Scientist: One leucine on a helix of the target sits among several aromatic side chains of the starting nanobody. The target is a bacterial L-2-amino-thiazoline-4-carboxylic acid hydrolase.

Target sequence: MSEQGEKVKLRYCESGPLHLDFHRTTNGTIAYIREKYGVEFLREIIRRTAHDVYRAIHEDLKRGDPEHLVAHWQHFMEREEADFTISRDGEEITMVVRRCPAYAWVLKRGIVPDEAFCEQTIALNNAFAEGTPFEITTKVTGEGMCVQTIRRRRDDTK

Starting nanobody: EVQLVESGGGLVQPGGSLRLSCAASGYTVSTRTNGWYRQAPGKGREFVAAIFKSGGTYYADSVKGRFTISRDNSKNTVYLQMNSLRAEDTAVYYCAAMALRYDEEGYWGQGTQVTVSS

Structure prediction before any mutation:
């Protein structure tokens, strides 16, 4: 494998299992923000995360390049030992998540994912699409299951 | 006071079936997410299944297709139907009224032994 040929730099690349309390703390924070300030404020915090914390991914998307986001999806899901598949059909990129690792981690600890728990994915993907030629959508298909899709917009048809 | 009392465990042959019951008091089962966990000797507690307030269900990969979680609101009881039992299903099974947030307490039953003996 050529290290020189790697096209995507994973800014938040960590090896090994995620810290034990990360998903529990994330769930608790989401629940608190939703209860205290409402879901729209939660979405705004997540929007800022997409644009500021994940700026490198968002900038690549603005240039019409989705591969940094796809690599981030692949890396995160592999690190978390998720049950997922990323596939391509023409220019459409689809990730099917059959067992969400964040969901599984909180349930393992006897903790219920908050009703807004999936906003960390839904709102993040929506925010990644802002100012880009892409639509990036998340469809929750069941408990701990979703389909995330990257499609190039067809602006000349609108 | 929240209490959970499991029943229905026992000795069963491989391929057999058991139905576990979890009688709840001190809360209404439809108002919380309820789950089943199990612990084999010398192992950590393992998630088995959950039933959410919405009625949606979630299963560990090891039991999917063989186990079914359900509830009966009129009896305030949660069930685990276990089919096609295998030796690796041998464990103490615990019912849980699951915590919503890390700053809330979850509640656990005393456990019921399930032994699958070949």
């Amino acid at each position: 494998m050529s290290e020189q040929g790697e096209k995507v730099k994973l800014r938040y690349c960590e090896s090994g299992p995620l810290h034990l309390d990360f998903h529990r703390t994330t769930n608790g924070t989401i629940a608190y923000i939703r209860e205290k300030y409402g879901v729209e404020f939660l979405r705004e915090i997540i929007r800022r995360t997409a644009h500021d914390v994940y700026r490198a991914i968002h900038e690549d998307l603005k240039r019409g390049d989705p591969e940094h986001l796809v690599a981030h999806w692949q890396h995160f899901m592999e690190r978390e030992e998720a049950d997922f598949t990323i596939s391509r059909d023409g220019e459409e990129i689809t990730m099917v998540v059959r067992r969400c690792p964040a969901y599984a981690w909180v349930l393992k600890r006897g903790i219920v994912p908050d009703e807004a728990f999936c906003e960390q994915t839904i709102a993040l993907n929506n925010a990644f699409a802002e100012g880009t030629p892409f639509e990036i959508t998340t469809k929750v298909t069941g408990e701990g299951m979703c389909v995330q899709t990257i499609r190039r917009r067809r602006d000349d048809t609108k | 006071e929240v209490q959970l009392v499991e029943s229905g465990g026992g000795l069963v042959q491989p391929g057999g079936s058991l139905r576990l019951s979890c009688a709840a008091s001190g809360y209404t089962v439809s108002t919380r997410t309820n789950g089943w966990y199990r612990q084999a000797p010398g192992k950590g507690r393992e998630f088995v299944a959950a039933i959410f307030k919405s009625g949606g269900t979630y299963y560990a990969d090891s039991v999917k297709g063989r186990f079914t979680i359900s509830r009966d609101n009129s009896k305030n009881t949660v069930y685990l139907q276990m089919n096609s039992l295998r030796a690796e299903d041998t464990a103490v099974y615990y019912c849980a009224a699951m915590a919503l947030r890390y700053d809330e307490e979850g509640y656990w039953g005393q456990g019921t032994q399930v032994t699958v003996s070949s």

Numbering runs sequentially along each chain, with no antibody scheme. What surrounds that leucine?

Colleague: Every structure and outcome here is computed, and none is measured. The leucine is the target's L107, contacted by the binder's F47, F52, Y58 and M98, while binder Y37 hydrogen bonds to its backbone. CDR3 lies along the target's loop from G110 to V112. Salt bridges join binder D61 to target R99 and binder R101 to target E35.

Scientist: Taking the start as the incumbent, our best design so far, how does F52Y+S54I+Y102R fare?

Colleague: It gives a large predicted loss. In CDR2, the incumbent's F52 rests against the target's Y103, L107, V112 and E143, and S54 grazes E143. In CDR3, Y102 lies on target G28. The variant has no reliable placement, and with the mutations made together, none can be singled out.

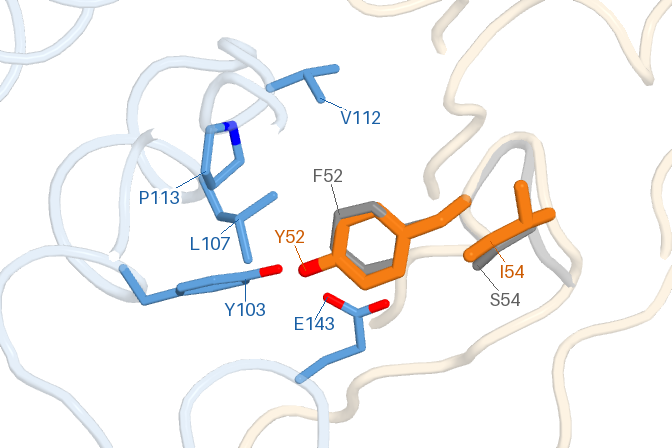
F52Y and S54I are overlaid on the earlier pose near target Y103, L107, V112 and E143, with old side chains gray, new ones orange and target residues blue. Here and below, any dashes link polar atoms that lie close in one sampled model; some don't hold up in repeat predictions, and the text doesn't count them.

Scientist: What about Y58N in CDR2?

Colleague: That is predicted to be harmful. The binder's tyrosine lies against target L107 and E143, whereas the asparagine variant cannot be positioned with confidence. A short, polar amide is probably a poor substitute for a broad ring beside a leucine.

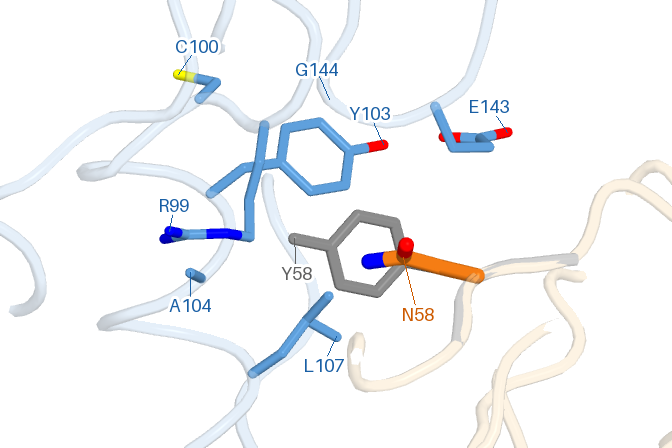
Y58N is overlaid on the earlier pose near target Y103, A104, L107 and E143.

Scientist: And Y58Q?

Colleague: Also a predicted loss, with an uncertain pose. Glutamine reaches farther than asparagine, but length alone does not seem to replace the ring's contact with target L107 and E143.

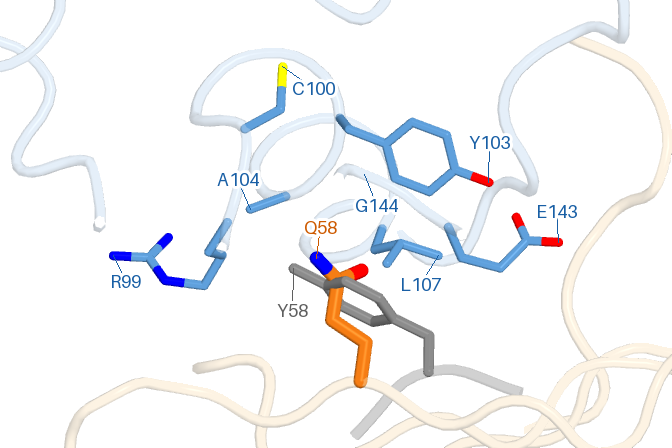
Y58Q is shown with target Y103, A104, L107 and E143.

Scientist: How does Y58L do?

Colleague: The predicted loss is large, and no dependable pose emerges. Leucine is hydrophobic, so greasiness is apparently not enough beside target L107. The flat shape of the tyrosine may matter.

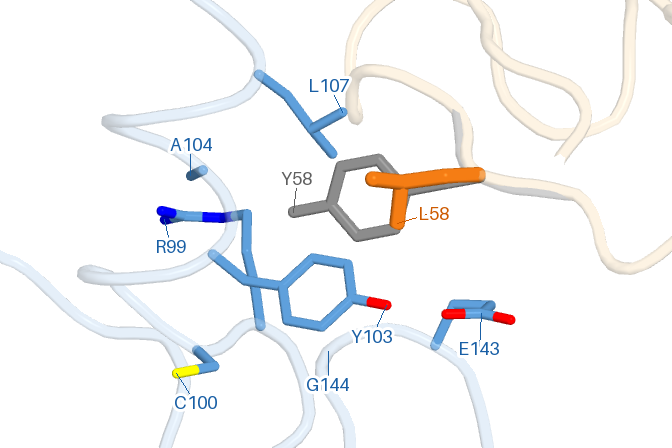
Y58L is overlaid on the earlier pose beside target A104, L107 and E143.

Scientist: What happens with A99G in the binder's CDR3?

Colleague: It brings a predicted gain and becomes the incumbent. The alanine forms backbone hydrogen bonds with target G110 and V112, while the glycine only brushes V112. Binder T33 also loses V112, and F52 picks up target P113. These contacts do not readily explain the gain, though glycine's backbone freedom may let the loop settle differently.

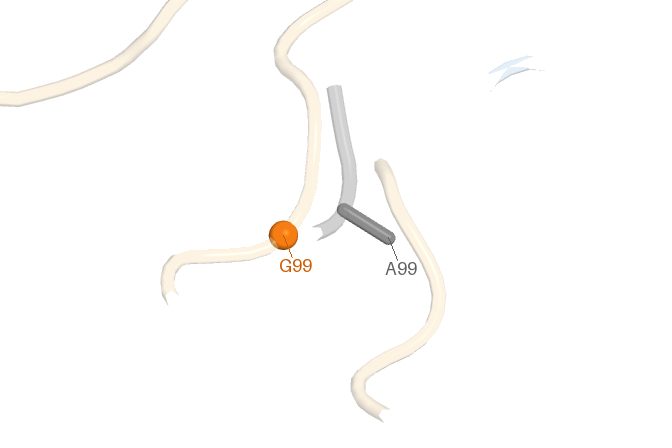
A99G is shown with the old binder laid onto the new pose, and no target residue near enough to draw.

Scientist: With that glycine in place, what does the binder's D103N do?

Colleague: It is predicted to be harmless, with no real gain, so the incumbent stays. Neither the aspartate nor the asparagine at this CDR3 position keeps a lasting contact with the target, which may be why removing the charge matters little.

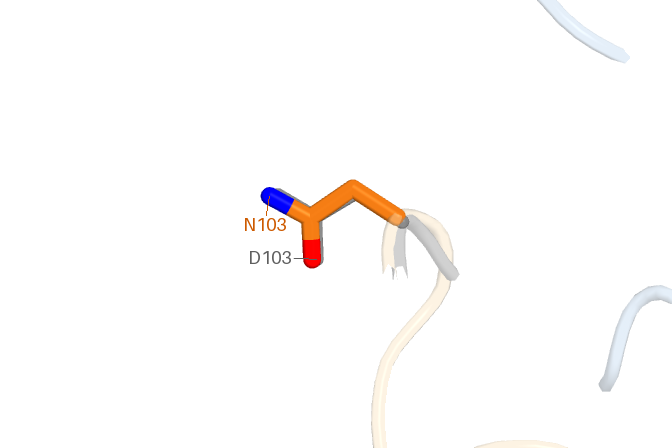
D103N is shown with no target residue within drawing range.

Scientist: And R101H, in the same loop?

Colleague: A predicted loss. The arginine's salt bridge with target E35 gives way to a faint touch from histidine, which is shorter and mostly neutral. Other contacts go too: binder F52 with target P113, binder Y102 with target A31, and a hydrogen bond from binder S54 to target E143. The arginine may help seat this version of the binder.

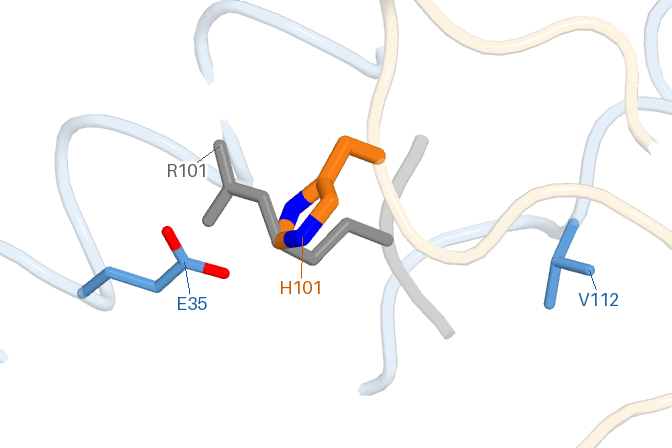
R101H is shown with target E35 and V112.

Scientist: What does R101F do?

Colleague: It is predicted to be very harmful, and leaves the placement unresolved. Phenylalanine offers target E35 neither a charge nor a hydrogen bond. Both replacements are consistent with a long, positive side chain suiting this spot in the incumbent.

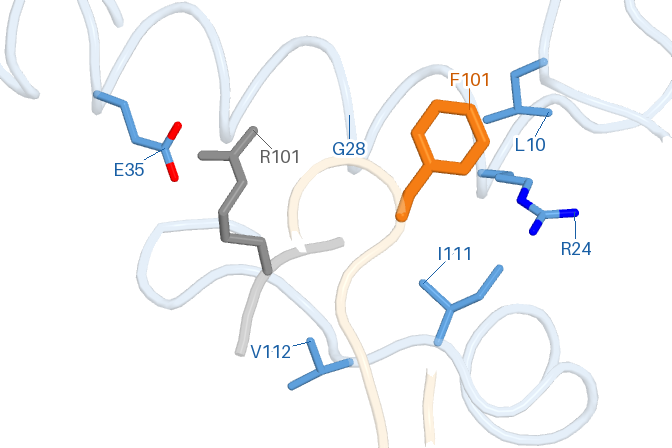
R101F is overlaid on the earlier pose among target R24, G28, E35, I111 and V112.

Scientist: Back in CDR2, how about Y58I?

Colleague: The result is a large predicted loss. The tyrosine's contacts with target L107 and E143 give way to an uncertain pose. Isoleucine branches close to the backbone and probably cannot cover the surface that a ring does.

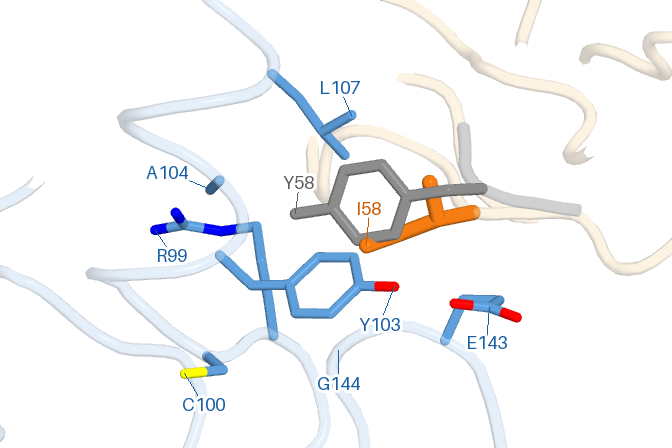
Y58I is shown near target Y103, A104, L107 and E143.

Scientist: And Y58L, now that the incumbent carries A99G?

Colleague: Once more it is predicted to be very harmful, with no trustworthy placement. Leucine fares poorly with either alanine or glycine at binder position 99, which suggests a local mismatch with the surface around target L107.

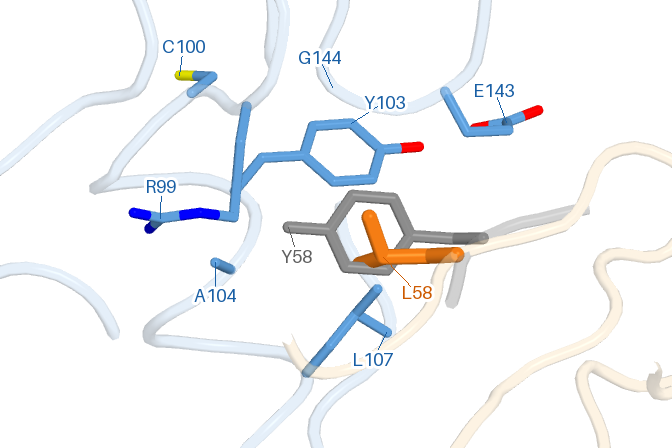
Y58L is shown beside target A104, L107 and E143.

Scientist: What about F52Y by itself?

Colleague: That alone produces a large predicted loss. The incumbent's phenylalanine nestles against target Y103, L107, P113 and E143, and the tyrosine variant finds no convincing pose. The only addition is a hydroxyl, which may lack room or a hydrogen-bond partner there. It could account for the earlier combined loss, though that variant comes from a different incumbent.

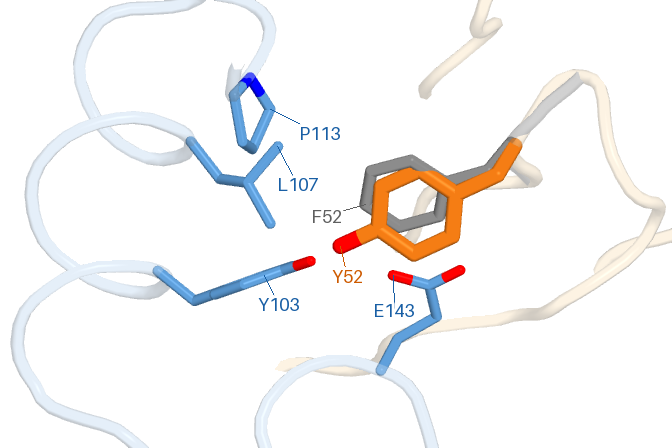
F52Y is overlaid on the earlier pose among target Y103, L107, P113 and E143.

Scientist: And nearby, S54N?

Colleague: The predicted loss is large here too. The binder's serine hydrogen bonds to target E143, while the asparagine variant has no settled position. Asparagine can also donate a hydrogen bond, so the difficulty may be its greater size or different geometry.

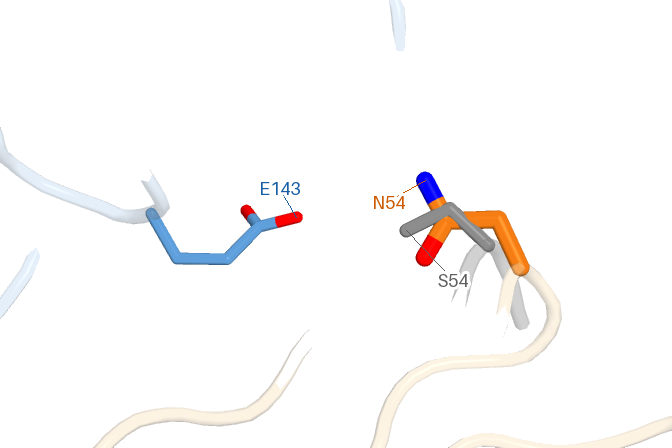
S54N is shown with target E143.

Scientist: How does Y102R do alone?

Colleague: It is predicted to be harmful. The binder's tyrosine lies on target G28 and A31. Arginine keeps A31, makes a backbone hydrogen bond with target N27 and forms a salt bridge with target D114, but it also approaches the positive target R34. The pose shifts, and binder T33 regains target V112. The repulsion or the shift may outweigh the new bonds.

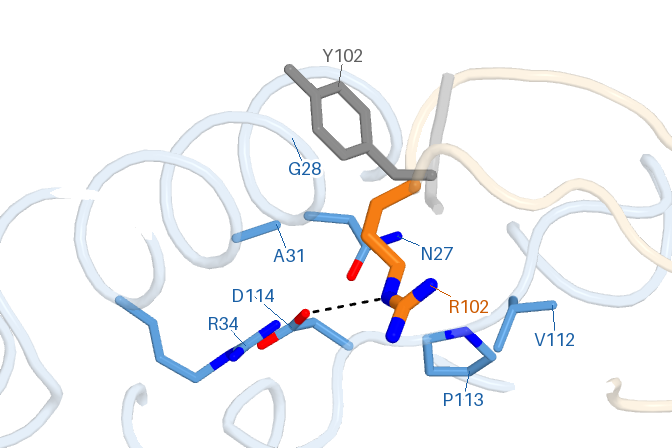
Y102R is shown with target N27, G28, A31, R34 and D114.

Scientist: What comes of G106P in CDR3?

Colleague: A predicted gain, so it joins A99G in the incumbent. The glycine has no consistent target contact, whereas proline sits against target G110. Binder E105 also gains a salt bridge with target R24. Proline restricts the backbone, so it may hold this end of the loop in a useful shape while adding nonpolar surface.

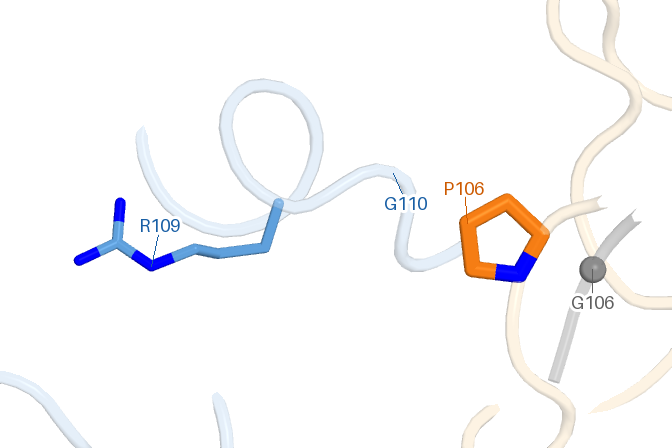
G106P is shown beside target R109 and G110.

Scientist: And Y58F?

Colleague: This mutation is predicted to be helpful and is carried forward. In the current incumbent, the tyrosine contacts target R99, A104, L107 and G144. Phenylalanine keeps those and adds target Y103. Binder Y37 gains side-chain contact with L107 and binder Y59 makes a backbone hydrogen bond to target R99, though M98 loses target V112. Taken with the other replacements, this suggests that the ring is what counts, and that it fits more snugly without the hydroxyl.

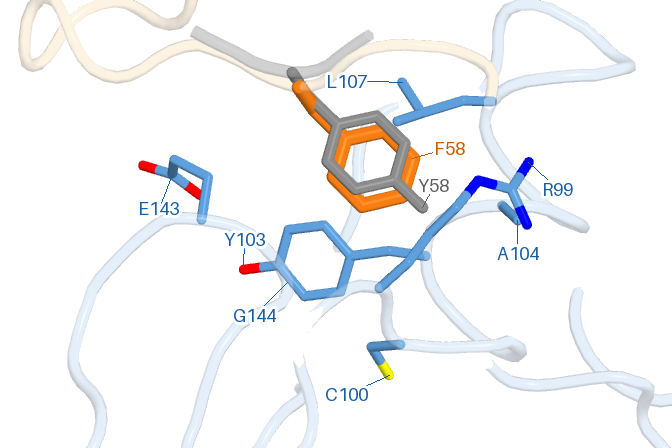
Y58F is shown among target R99, Y103, A104, L107 and G144.

Scientist: What about R32Y+Y102V+D103N?

Colleague: Together they give a predicted gain and make the new incumbent. Binder position 32, in CDR1, has no stable target contact before or after. V102 keeps target A31 but gives up G28. N103 now hydrogen bonds to target N27 and the backbone of R24, and rests against I111. Binder T33 and M98 regain target V112, while F52 loses P113 and M98 loses L107. Even the salt bridge between binder R101 and target E35 disappears.

D103N alone makes no difference in an earlier incumbent, so its new contacts may depend on the other changes. No single mutation can take the credit.

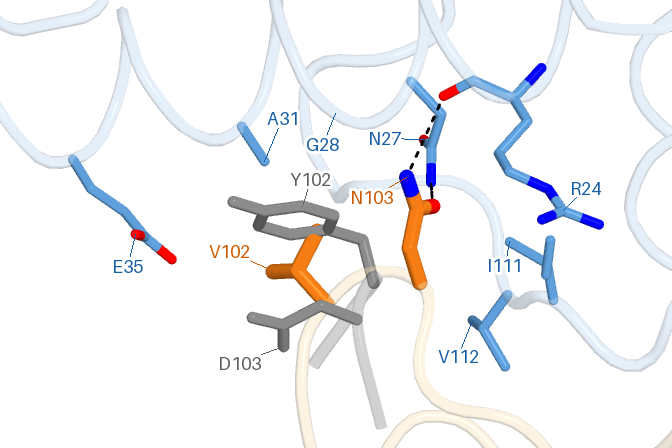
Y102V and D103N are shown with target R24, N27, A31 and I111.

Scientist: Which design is best overall?

Colleague: That last variant, carrying R32Y+Y58F+A99G+Y102V+D103N+G106P. It shows a large predicted gain over the start, and its modelled interface is confident.

Final nanobody: EVQLVESGGGLVQPGGSLRLSCAASGYTVSTYTNGWYRQAPGKGREFVAAIFKSGGTFYADSVKGRFTISRDNSKNTVYLQMNSLRAEDTAVYYCAAMGLRVNEEPYWGQGTQVTVSS

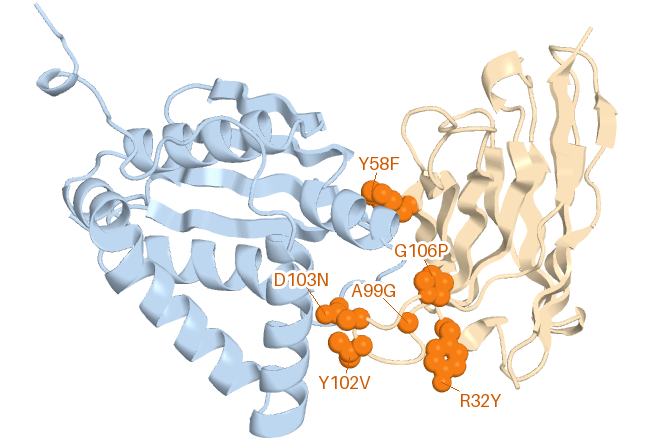
The final complex is shown with the target pale blue, the binder pale orange and the side chains that differ from the start as orange spheres.

Scientist: So what does this target want from a binder?

Colleague: The predictions favor aromatic rings around target L107, supplied by binder F47, F52 and F58, with Y37 bonding to its backbone. Phenylalanine is preferred over tyrosine at both 52 and 58. At the edges, the favored design keeps a small hydrogen-bond donor, S54, for target E143 and an acidic D61 for target R99, although neither replacing D61 nor relieving its closeness to target D83 is tested.

In CDR3, the predictions favor glycine at 99 and proline at 106, with M98 against target G110 and V112. V102 on target A31 and N103 beside target R24 and N27 are supported only as part of a combination. Arginine is the preferred residue among those tried at 101, though its salt bridge is absent from the final model.

The predictions argue against amide or aliphatic side chains at binder position 58, an added hydroxyl at 52, asparagine at 54, histidine or phenylalanine at 101, and arginine at 102, where it comes close to the target's R34.